Target, the M4 family metallopeptidase from Listeria seeligeri: GEVYDYYKNIHQQESLDGRGGDINSFVNYGVDCNNAYWDGEVIIFGDGDKKNYKPFSGAKDIVAHELTHAVIQYSAKLDYQGQSGALNESFADIFGYFIAPNNWLIGEDVCIRGVKDEMVRSIKEPDKYNQAAHMDEYASLSITEDDDWGGIHYNSGIPNKAAYNTIVKIGKKKAERVYFRALFYYLTSQSQFIDAKNALHQAAKDLYGEEVAGKIAEAWLD

Starting minibinder: MTADQEIEILYSVMSDDQQAALASLIDRMKANAAFEMAVTAQPKSEEVEEREEEIEAEWSRIFEELGELALSIIASNGGKAPDF

This is the structural model for those sequences.
């Protein structure tokens, strides 16, 4: 159905028949894997092999990230600045992972030759991908567009690291339910990191009891 | 760019059917979350366990359909993802 139509619209015929510019036009997300390419505006699948499943590429997690902003707008409505903005970005990355659980990297599945990994984010190791991983690394930047509304794409690594720790401690399935519950019932537009920790703790307590809630607290000790 | 501007860009590359699918998925998320709140407030029983299985299955389907929607958007735009 939709997946098959997706393959038809961007598929291997271009790669097989003409070697269009899609193999030779690479920008931005420089992930060299599985012959899929991101040029800053499109994902280019340069593989002539129809059995290559790379067309389910990292664009899925990127688009899922953006879809999550819409979900947030109908739930917590997290402000797009400061700690609330970093949480907004973090939930978008985390839900991107939940929807496309390929690995701990966001944007990694988009293979873009000639572009450094600086556009890729890691939920597991944000500090290896130009993001903060702990509060002592928090960037205190101005609330202006030039300073990324308080560094929200950099500081989002902090709650992302906590999410990685959570998923490892309680499993993806439980983390999904805990995060949804916090987003829809406990978080608000002005929530800060401490509020997110408390919201996730309460959601875990509601769903799974004190032992799981305690693991949330441990996940946020960094 | 603001979150509202990013959402506007996303919607600009979505068909009416895709936008309706997203709205429907959001409504299902709200409904399933509310159902979960009500069920988890009750003492454990065989009926509660059955409801929890229904809740879990619906979350799984919602995630799968969000993923299918994301792929549909990519396909509709010649393999493009919106710039964020």
């Amino acid at each position: 159905g939709e997946v098959y139509d997706y393959y038809k619209n961007i598929h291997q015929q271009e790669s097989l028949d003409g070697r269009g510019g899609d193999i030779n036009s690479f920008v931005n997300y420089g992930v060299d894997c599985n012959n899929a390419y991101w040029d800053g505006e499109v994902i280019i699948f340069g593989d002539g092999d129809k059995k290559n499943y790379k067309p389910f590429s990292g664009a899925k997690d990127i688009v899922a990230h953006e879809l999550t902003h819409a979900v947030i707008q109908y739930s917590a409505k997290l402000d797009y600045q400061g700690q609330s903005g970093a949480l907004n970005e973090s939930f978008a990355d985390i839900f991107g992972y939940f929807i496309a659980p390929n690995n701990w990297l966001i944007g990694e599945d988009v293979c873009i030759r000639g572009v450094k990994d600086e556009m890729v984010r890691s939920i597991k190791e944000p500090d290896k991908y130009n993001q903060a991983a702990h509060m002592d690394e928090y960037a205190s930047l101005s609330i202006t567009e030039d300073d990324d509304w308080g560094g929200i794409h950099y500081n989002s690594g902090i709650p992302n690291k906590a999410a990685y720790n959570t998923i490892v401690k309680i499993g993806k399935k439980k983390a999904e339910r805990v995060y949804f519950r916090a987003l829809f019932y406990y978080l608000t537009s002005q929530s800060q990191f401490i509020d997110a920790k408390n919201a996730l703790h309460q959601a875990a307590k509601d769903l799974y009891g004190e032992e799981v809630a305690g693991k949330i607290a441990e996940a946020w000790l960094d | 760019m603001t979150a509202d501007q990013e959402i506007e860009i996303l919607y600009s590359v979505m068909s009416d059917d895709q936008q309706a699918a997203l709205a429907s998925l959001i409504d299902r998320m709200k409904a399933n979350a509310a159902f979960e709140m009500a069920v988890t407030a009750q003492p454990k029983s065989e009926e509660v366990e059955e409801r929890e299985e229904e809740i879990e299955a619906e979350w799984s389907r919602i995630f799968e359909e969000l993923g299918e929607l994301a792929l549909s958007i990519i396909a509709s735009n010649g393999g493009k993802a919106p710039d964020f």

Nothing here comes from an experiment: all structures and effects on binding are computed predictions.

## Variant 1: Lys30

What does arginine in place of Lys30 do in the binder's second helix?

Result: Predicted affinity holds steady. Lysine lies against the target's Tyr74 and Phe184. Arginine keeps Tyr74 and hydrogen-bonds to its backbone but leaves Phe184, apparently an even trade. The starting design remains the baseline.

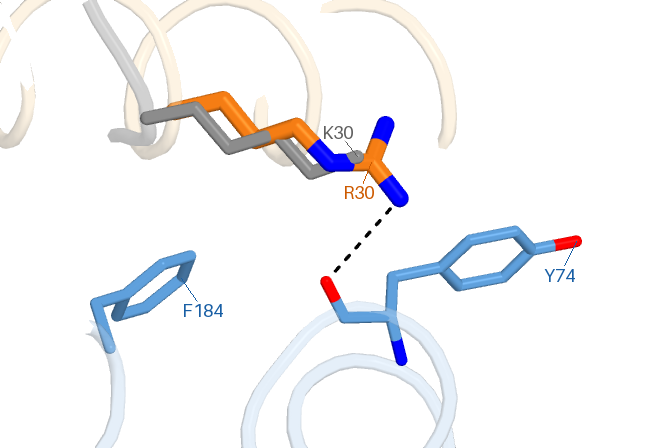
Arginine (orange) in place of Lys30 (gray), with the target's Tyr74 and Phe184 (blue). Only one of the repeated predictions is pictured each time, with dashes for its possible hydrogen bonds; the text follows the consensus of the predictions, so the two can differ.

## Variant 2: Phe84

How does the binder fare with methionine in place of Phe84, at the tip of its tail?

Result: The predicted effect is neutral. Phenylalanine rests on the target's Ile62 and Glu66, whereas methionine finds no lasting partner and the binder repositions. Those tail contacts seem dispensable.

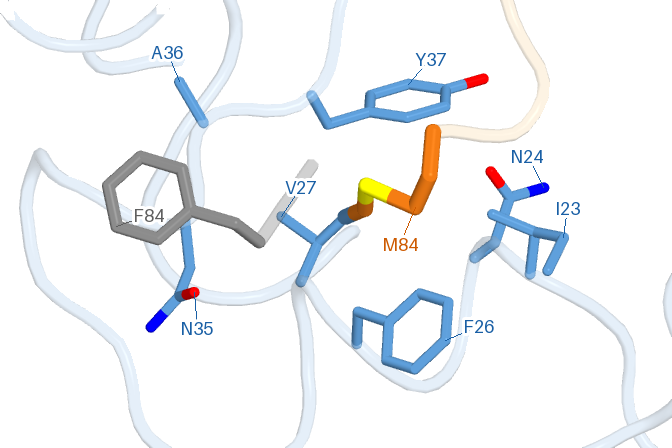
Methionine in place of Phe84, old binder overlaid on the new pose, with target residues including Phe26 and Tyr37.

## Variant 3: Ile7

In the binder's first helix, what follows from glutamine in place of Ile7?

Result: Little change in binding is expected. Isoleucine meets the target's His69, Ala70 and Gln73, while glutamine only grazes Gln73. The binder's Glu6 also loses its hydrogen bond to target His69. The contacts do not explain why these losses are tolerated.

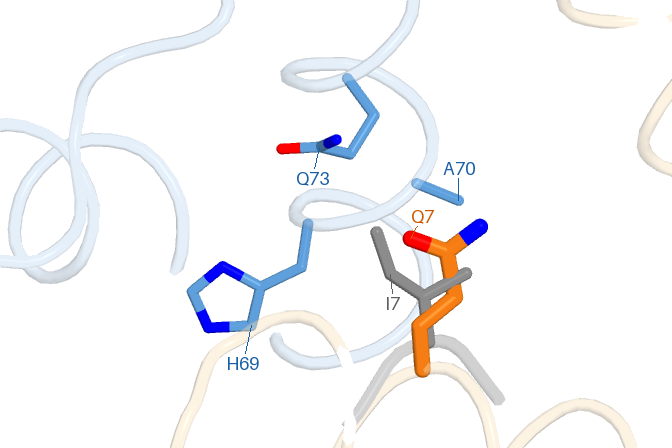
Glutamine in place of Ile7, with the target's His69, Ala70 and Gln73.

## Variant 4: Leu69

Does phenylalanine in place of Leu69, in the binder's third helix, matter?

Result: Predicted affinity stays level. Both side chains contact the target's Leu67, and the binder settles differently, which may be how it accommodates the ring.

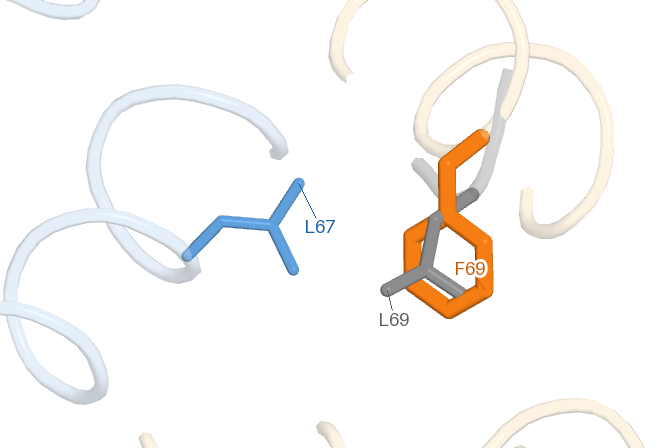
Phenylalanine in place of Leu69, beside the target's Leu67.

## Variant 5: Tyr11

What happens with phenylalanine in place of Tyr11, in the binder's first helix?

Result: The mutation is expected neither to help nor to hurt. Tyrosine only brushes the target's Ala70 and Tyr74, and phenylalanine has no consistent contact, so the hydroxyl probably contributes little.

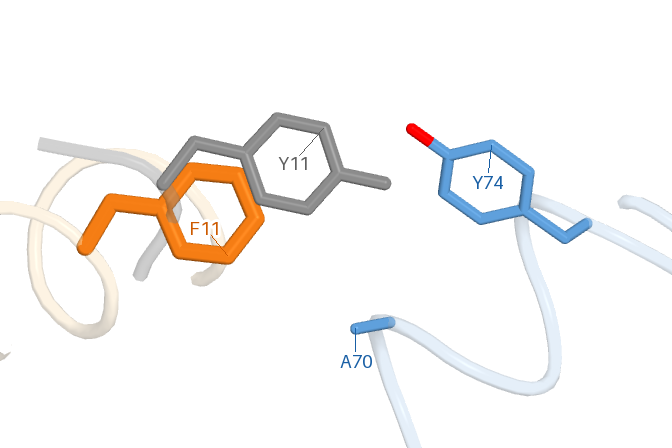
Phenylalanine in place of Tyr11, with the target's Ala70 and Tyr74.

## Variant 6: Met29

What comes of tyrosine in place of Met29, in the binder's second helix?

Result: Predicted affinity falls sharply. Methionine nestles among the target's Val71, Phe180 and Phe184. Tyrosine keeps these neighbors and adds Ser75, but the binder's Glu6 and Ile7 lose contacts. A rigid ring with a polar tip may fit this hydrophobic patch poorly, disturbing the first helix too. Met29 stays.

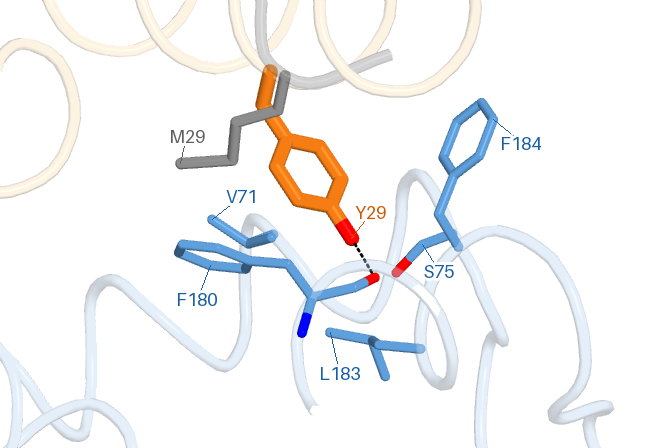
Tyrosine in place of Met29, among the target's Val71, Ser75, Phe180 and Phe184.

## Variant 7: Glu6

How does arginine in place of Glu6, in the binder's first helix, affect binding?

Result: It is predicted to improve binding. Glutamate hydrogen-bonds to the target's His69 and Tyr80 but sits near the target's negatively charged Glu66 and Glu89. Arginine instead forms salt bridges with target Glu66 and Glu118, probably turning repulsion into attraction. The binder's Ser60 also gains a hydrogen bond to target Lys173. Arg6 enters the baseline.

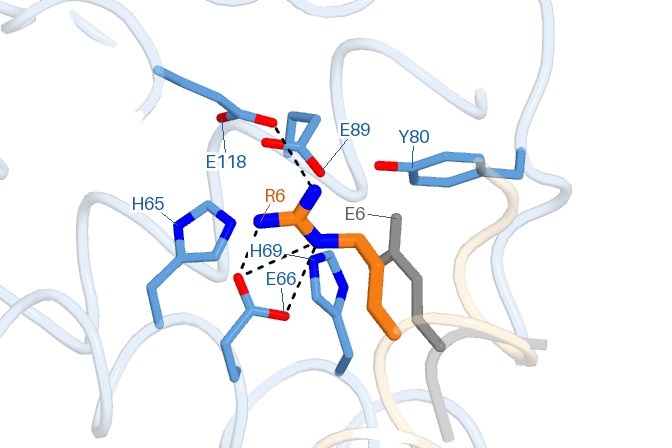
Arginine in place of Glu6, with target residues including Glu66, His69, Glu89 and Glu118.

## Variant 8: Glu36

How does lysine in place of Glu36, in the binder's second helix, affect binding?

Result: The predicted effect is negative. Glutamate pairs with the target's Arg177 and Arg181 and touches Leu207; lysine retains only Leu207. The binder's Thr40 and Glu52 also lose their links to those arginines. A positive charge likely suits this basic patch poorly, and Glu36 stays.

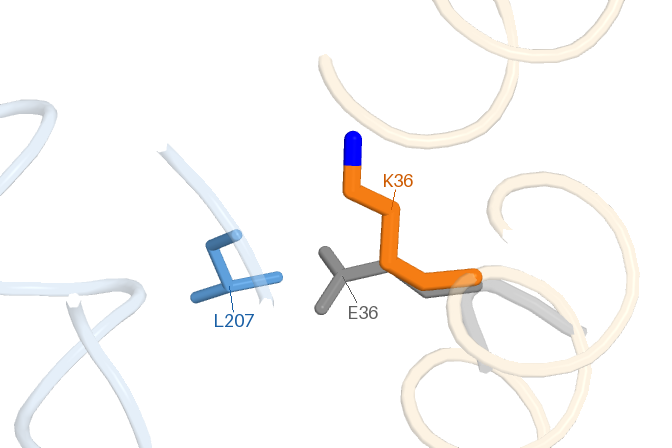
Lysine in place of Glu36, old binder overlaid on the new pose, with the target's Leu207.

## Variant 9: Ala70

What does serine in place of Ala70 do in the binder's third helix?

Result: Predicted binding is essentially unchanged. Serine keeps alanine's contact with the target's Val63 and also reaches Lys60. The binder moves, and its Glu56 and Ser60 lose polar contacts, perhaps offsetting any gain.

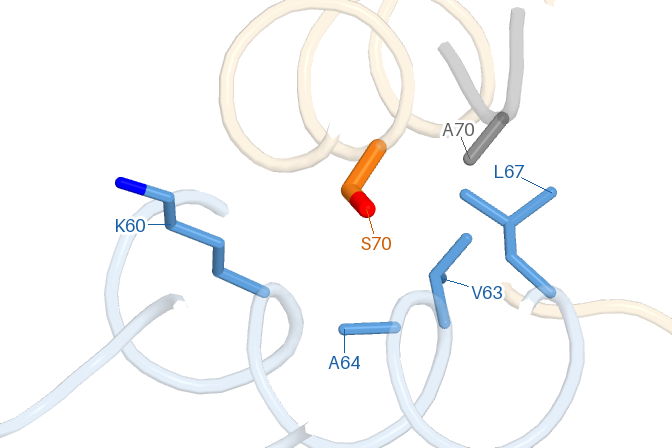
Serine in place of Ala70, with the target's Lys60, Val63, Ala64 and Leu67.

## Variant 10: Lys80

In the binder's tail, does arginine in place of Lys80 make a difference?

Result: No real difference is predicted. Lysine hydrogen-bonds to the backbone of the target's Cys33, while arginine holds on to nothing and the binder sits differently. That bond appears to count for little.

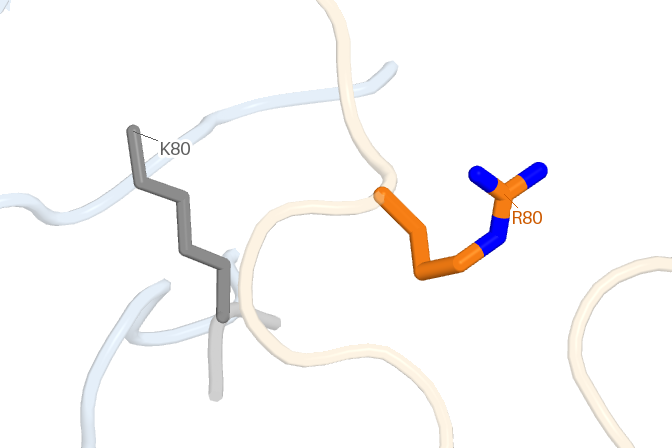
Arginine in place of Lys80, old binder overlaid on the new pose, with no target residue near enough to draw.

## Variant 11: Ile26

What happens with arginine in place of Ile26, in the binder's second helix?

Result: This mutation is expected to hurt. Isoleucine lies against the target's Val71 and Tyr74, but arginine keeps only Tyr74, and the binder's Phe63 comes away from target Phe180. A long, charged side chain probably covers this nonpolar surface less well. The baseline keeps Ile26.

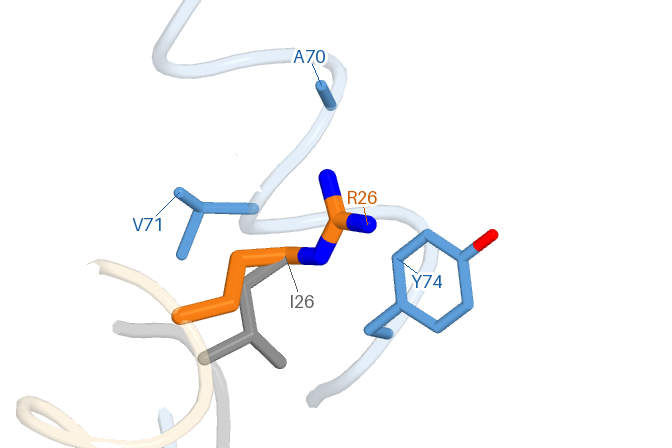
Arginine in place of Ile26, with the target's Ala70, Val71 and Tyr74.

## Variant 12: Leu71

How does methionine in place of Leu71 fare in the binder's third helix?

Result: Predicted affinity hardly moves. In the current baseline leucine touches the target's Lys60. The more flexible methionine reaches target Phe56 as well, without evident benefit.

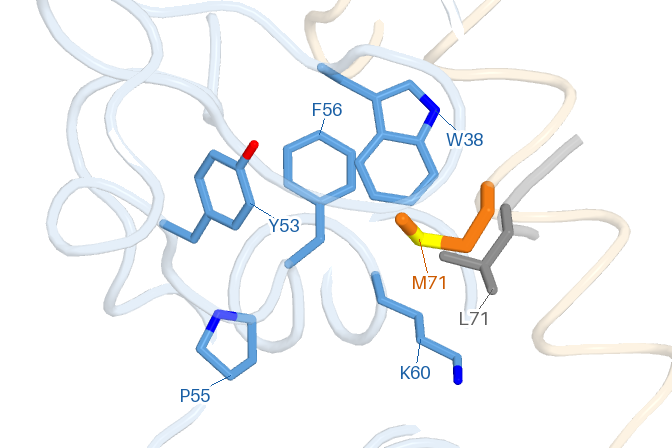
Methionine in place of Leu71, with target residues including Phe56 and Lys60.

## Variant 13: Lys80

What about proline in place of Lys80, in the binder's tail?

Result: The predicted effect is negligible. Proline gives up the hydrogen bond to the target's Cys33 backbone and only skims Asn35. The binder readjusts, exchanging contacts elsewhere. As with arginine, this position seems permissive.

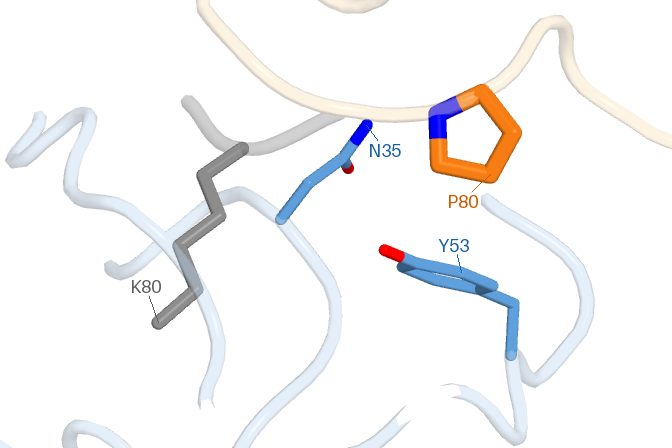
Proline in place of Lys80, old binder overlaid on the new pose, with the target's Asn35 and Tyr53.

## Variant 14: Glu56

What follows from glutamine in place of Glu56, in the binder's third helix?

Result: Binding is predicted to stay much the same. The salt bridge to the target's Arg177 disappears, but glutamine still lies along that residue and meets target Lys173. The charge may be redundant, since the binder's Glu36 and Glu52 also pair with Arg177.

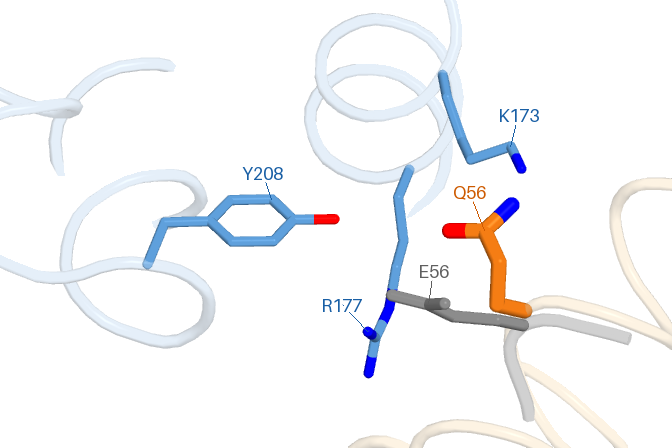
Glutamine in place of Glu56, with the target's Lys173, Arg177 and Tyr208.

## Variant 15: Leu71

Does isoleucine in place of Leu71, in the binder's third helix, alter binding?

Result: Predicted affinity neither rises nor falls appreciably. Both isomers lean on the target's Lys60, suggesting that the branching point matters little here.

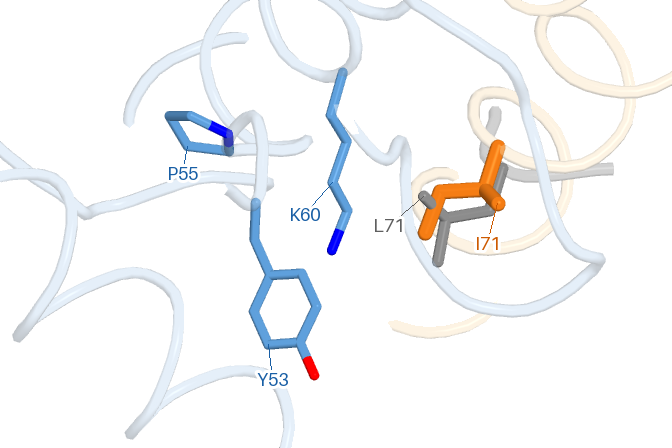
Isoleucine in place of Leu71, with the target's Tyr53, Pro55 and Lys60.

## Variant 16: Leu10

What does glutamine in place of Leu10 do in the binder's first helix?

Result: It is predicted to impair binding. Leucine sits against the target's Glu66 and Leu67. Glutamine keeps Leu67 and hydrogen-bonds to the Glu66 backbone, but the binder moves, its Met1 and Ala3 leaving target Glu145 and Tyr80. New hydrogen bonds, here and from the binder's Arg6, apparently fail to make up for leucine's hydrophobic fit. Leu10 stays.

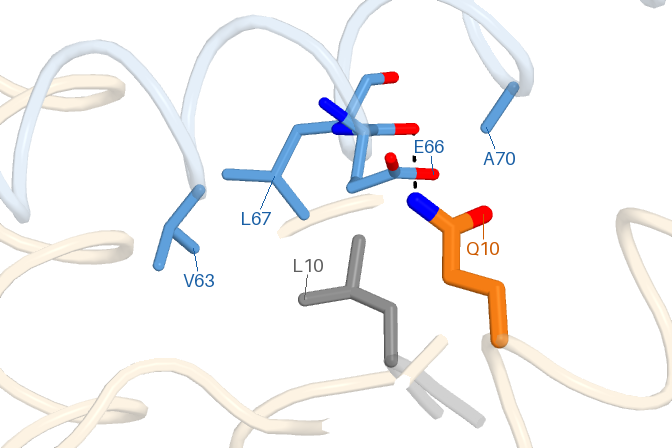
Glutamine in place of Leu10, with the target's Val63, Glu66, Leu67 and Ala70.

## Variant 17: Trp59

What comes of arginine in place of Trp59, in the binder's third helix?

Result: Predicted affinity rises. Like tryptophan, arginine lies against the target's Arg177 and Phe180, but it brings a like charge close to Arg177, so its own contacts do not explain the gain. Elsewhere, the binder's Ile26 reaches target Ala70, and its Asn32 and Ala33 reach target Phe180, although its Glu36 and Glu56 lose salt bridges to target Arg181 and Arg177, respectively. Removing the bulky ring may let the second helix settle closer. Arg59 joins Arg6 in the baseline.

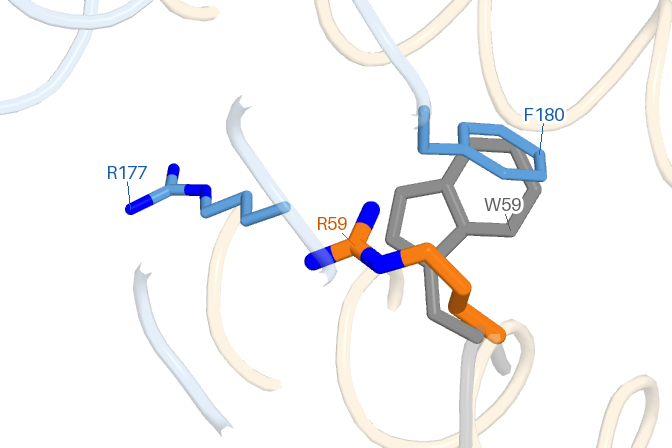
Arginine in place of Trp59, with the target's Arg177 and Phe180.

## Variant 18: Leu71

How does the binder fare with glutamate in place of Leu71, in its third helix?

Result: The expected effect is neutral. Leucine now contacts the target's Phe56 and Lys60. Glutamate gives up Phe56 but forms a salt bridge with Lys60, plausibly a balanced exchange. Leu71 stays.

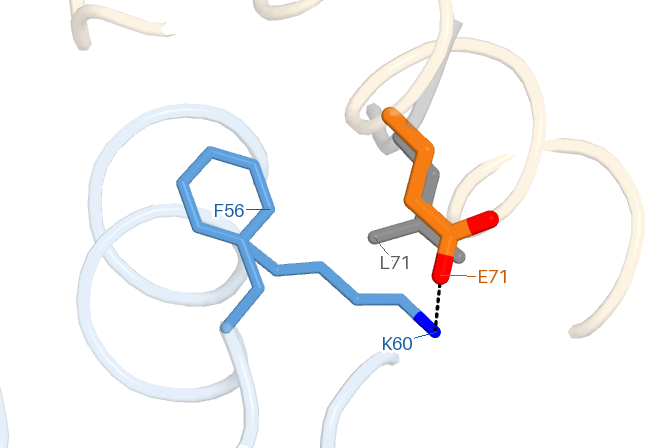
Glutamate in place of Leu71, with the target's Phe56 and Lys60.

## The final design

The best design carries arginine in place of both Glu6 and Trp59. It is predicted to bind far better than the starting design, with a confidently modelled interface.

Final sequence: MTADQRIEILYSVMSDDQQAALASLIDRMKANAAFEMAVTAQPKSEEVEEREEEIEAERSRIFEELGELALSIIASNGGKAPDF

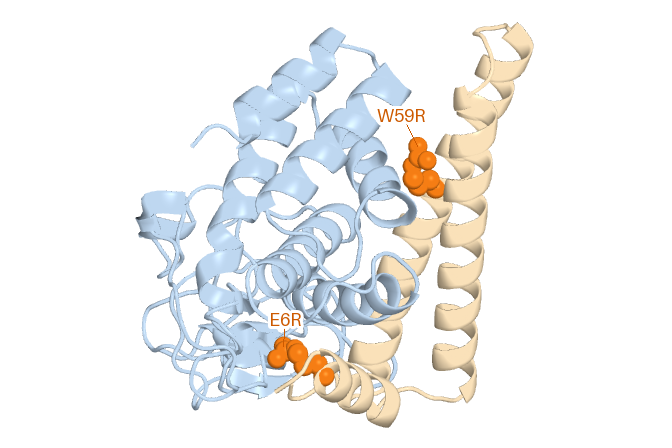
The final complex, with the target pale blue, the binder pale orange, and the binder's Arg6 and Arg59 as orange spheres.

## What this target wants

The predictions favor a hydrophobic core of well-fitted side chains. The binder's Leu10 covers target Leu67, its Ile26 covers target Val71 and Tyr74, and its Met29 sits among target Val71, Phe180 and Phe184. The binder's Phe63, Leu66, Ile73 and Ile74 extend this nonpolar face, though no variant tests them.

Around that core, the predictions favor arginine at binder position 6, facing the acidic patch at target Glu66, and glutamate at binder position 36, facing target Arg177. Arginine is also preferred to tryptophan at binder position 59, so charge matching alone is an incomplete guide. Binder positions 71 and 80 accept varied side chains with little predicted change.

The predictions disfavor polar glutamine at binder position 10, a positive charge at 26 or 36, and above all a bulky tyrosine at 29.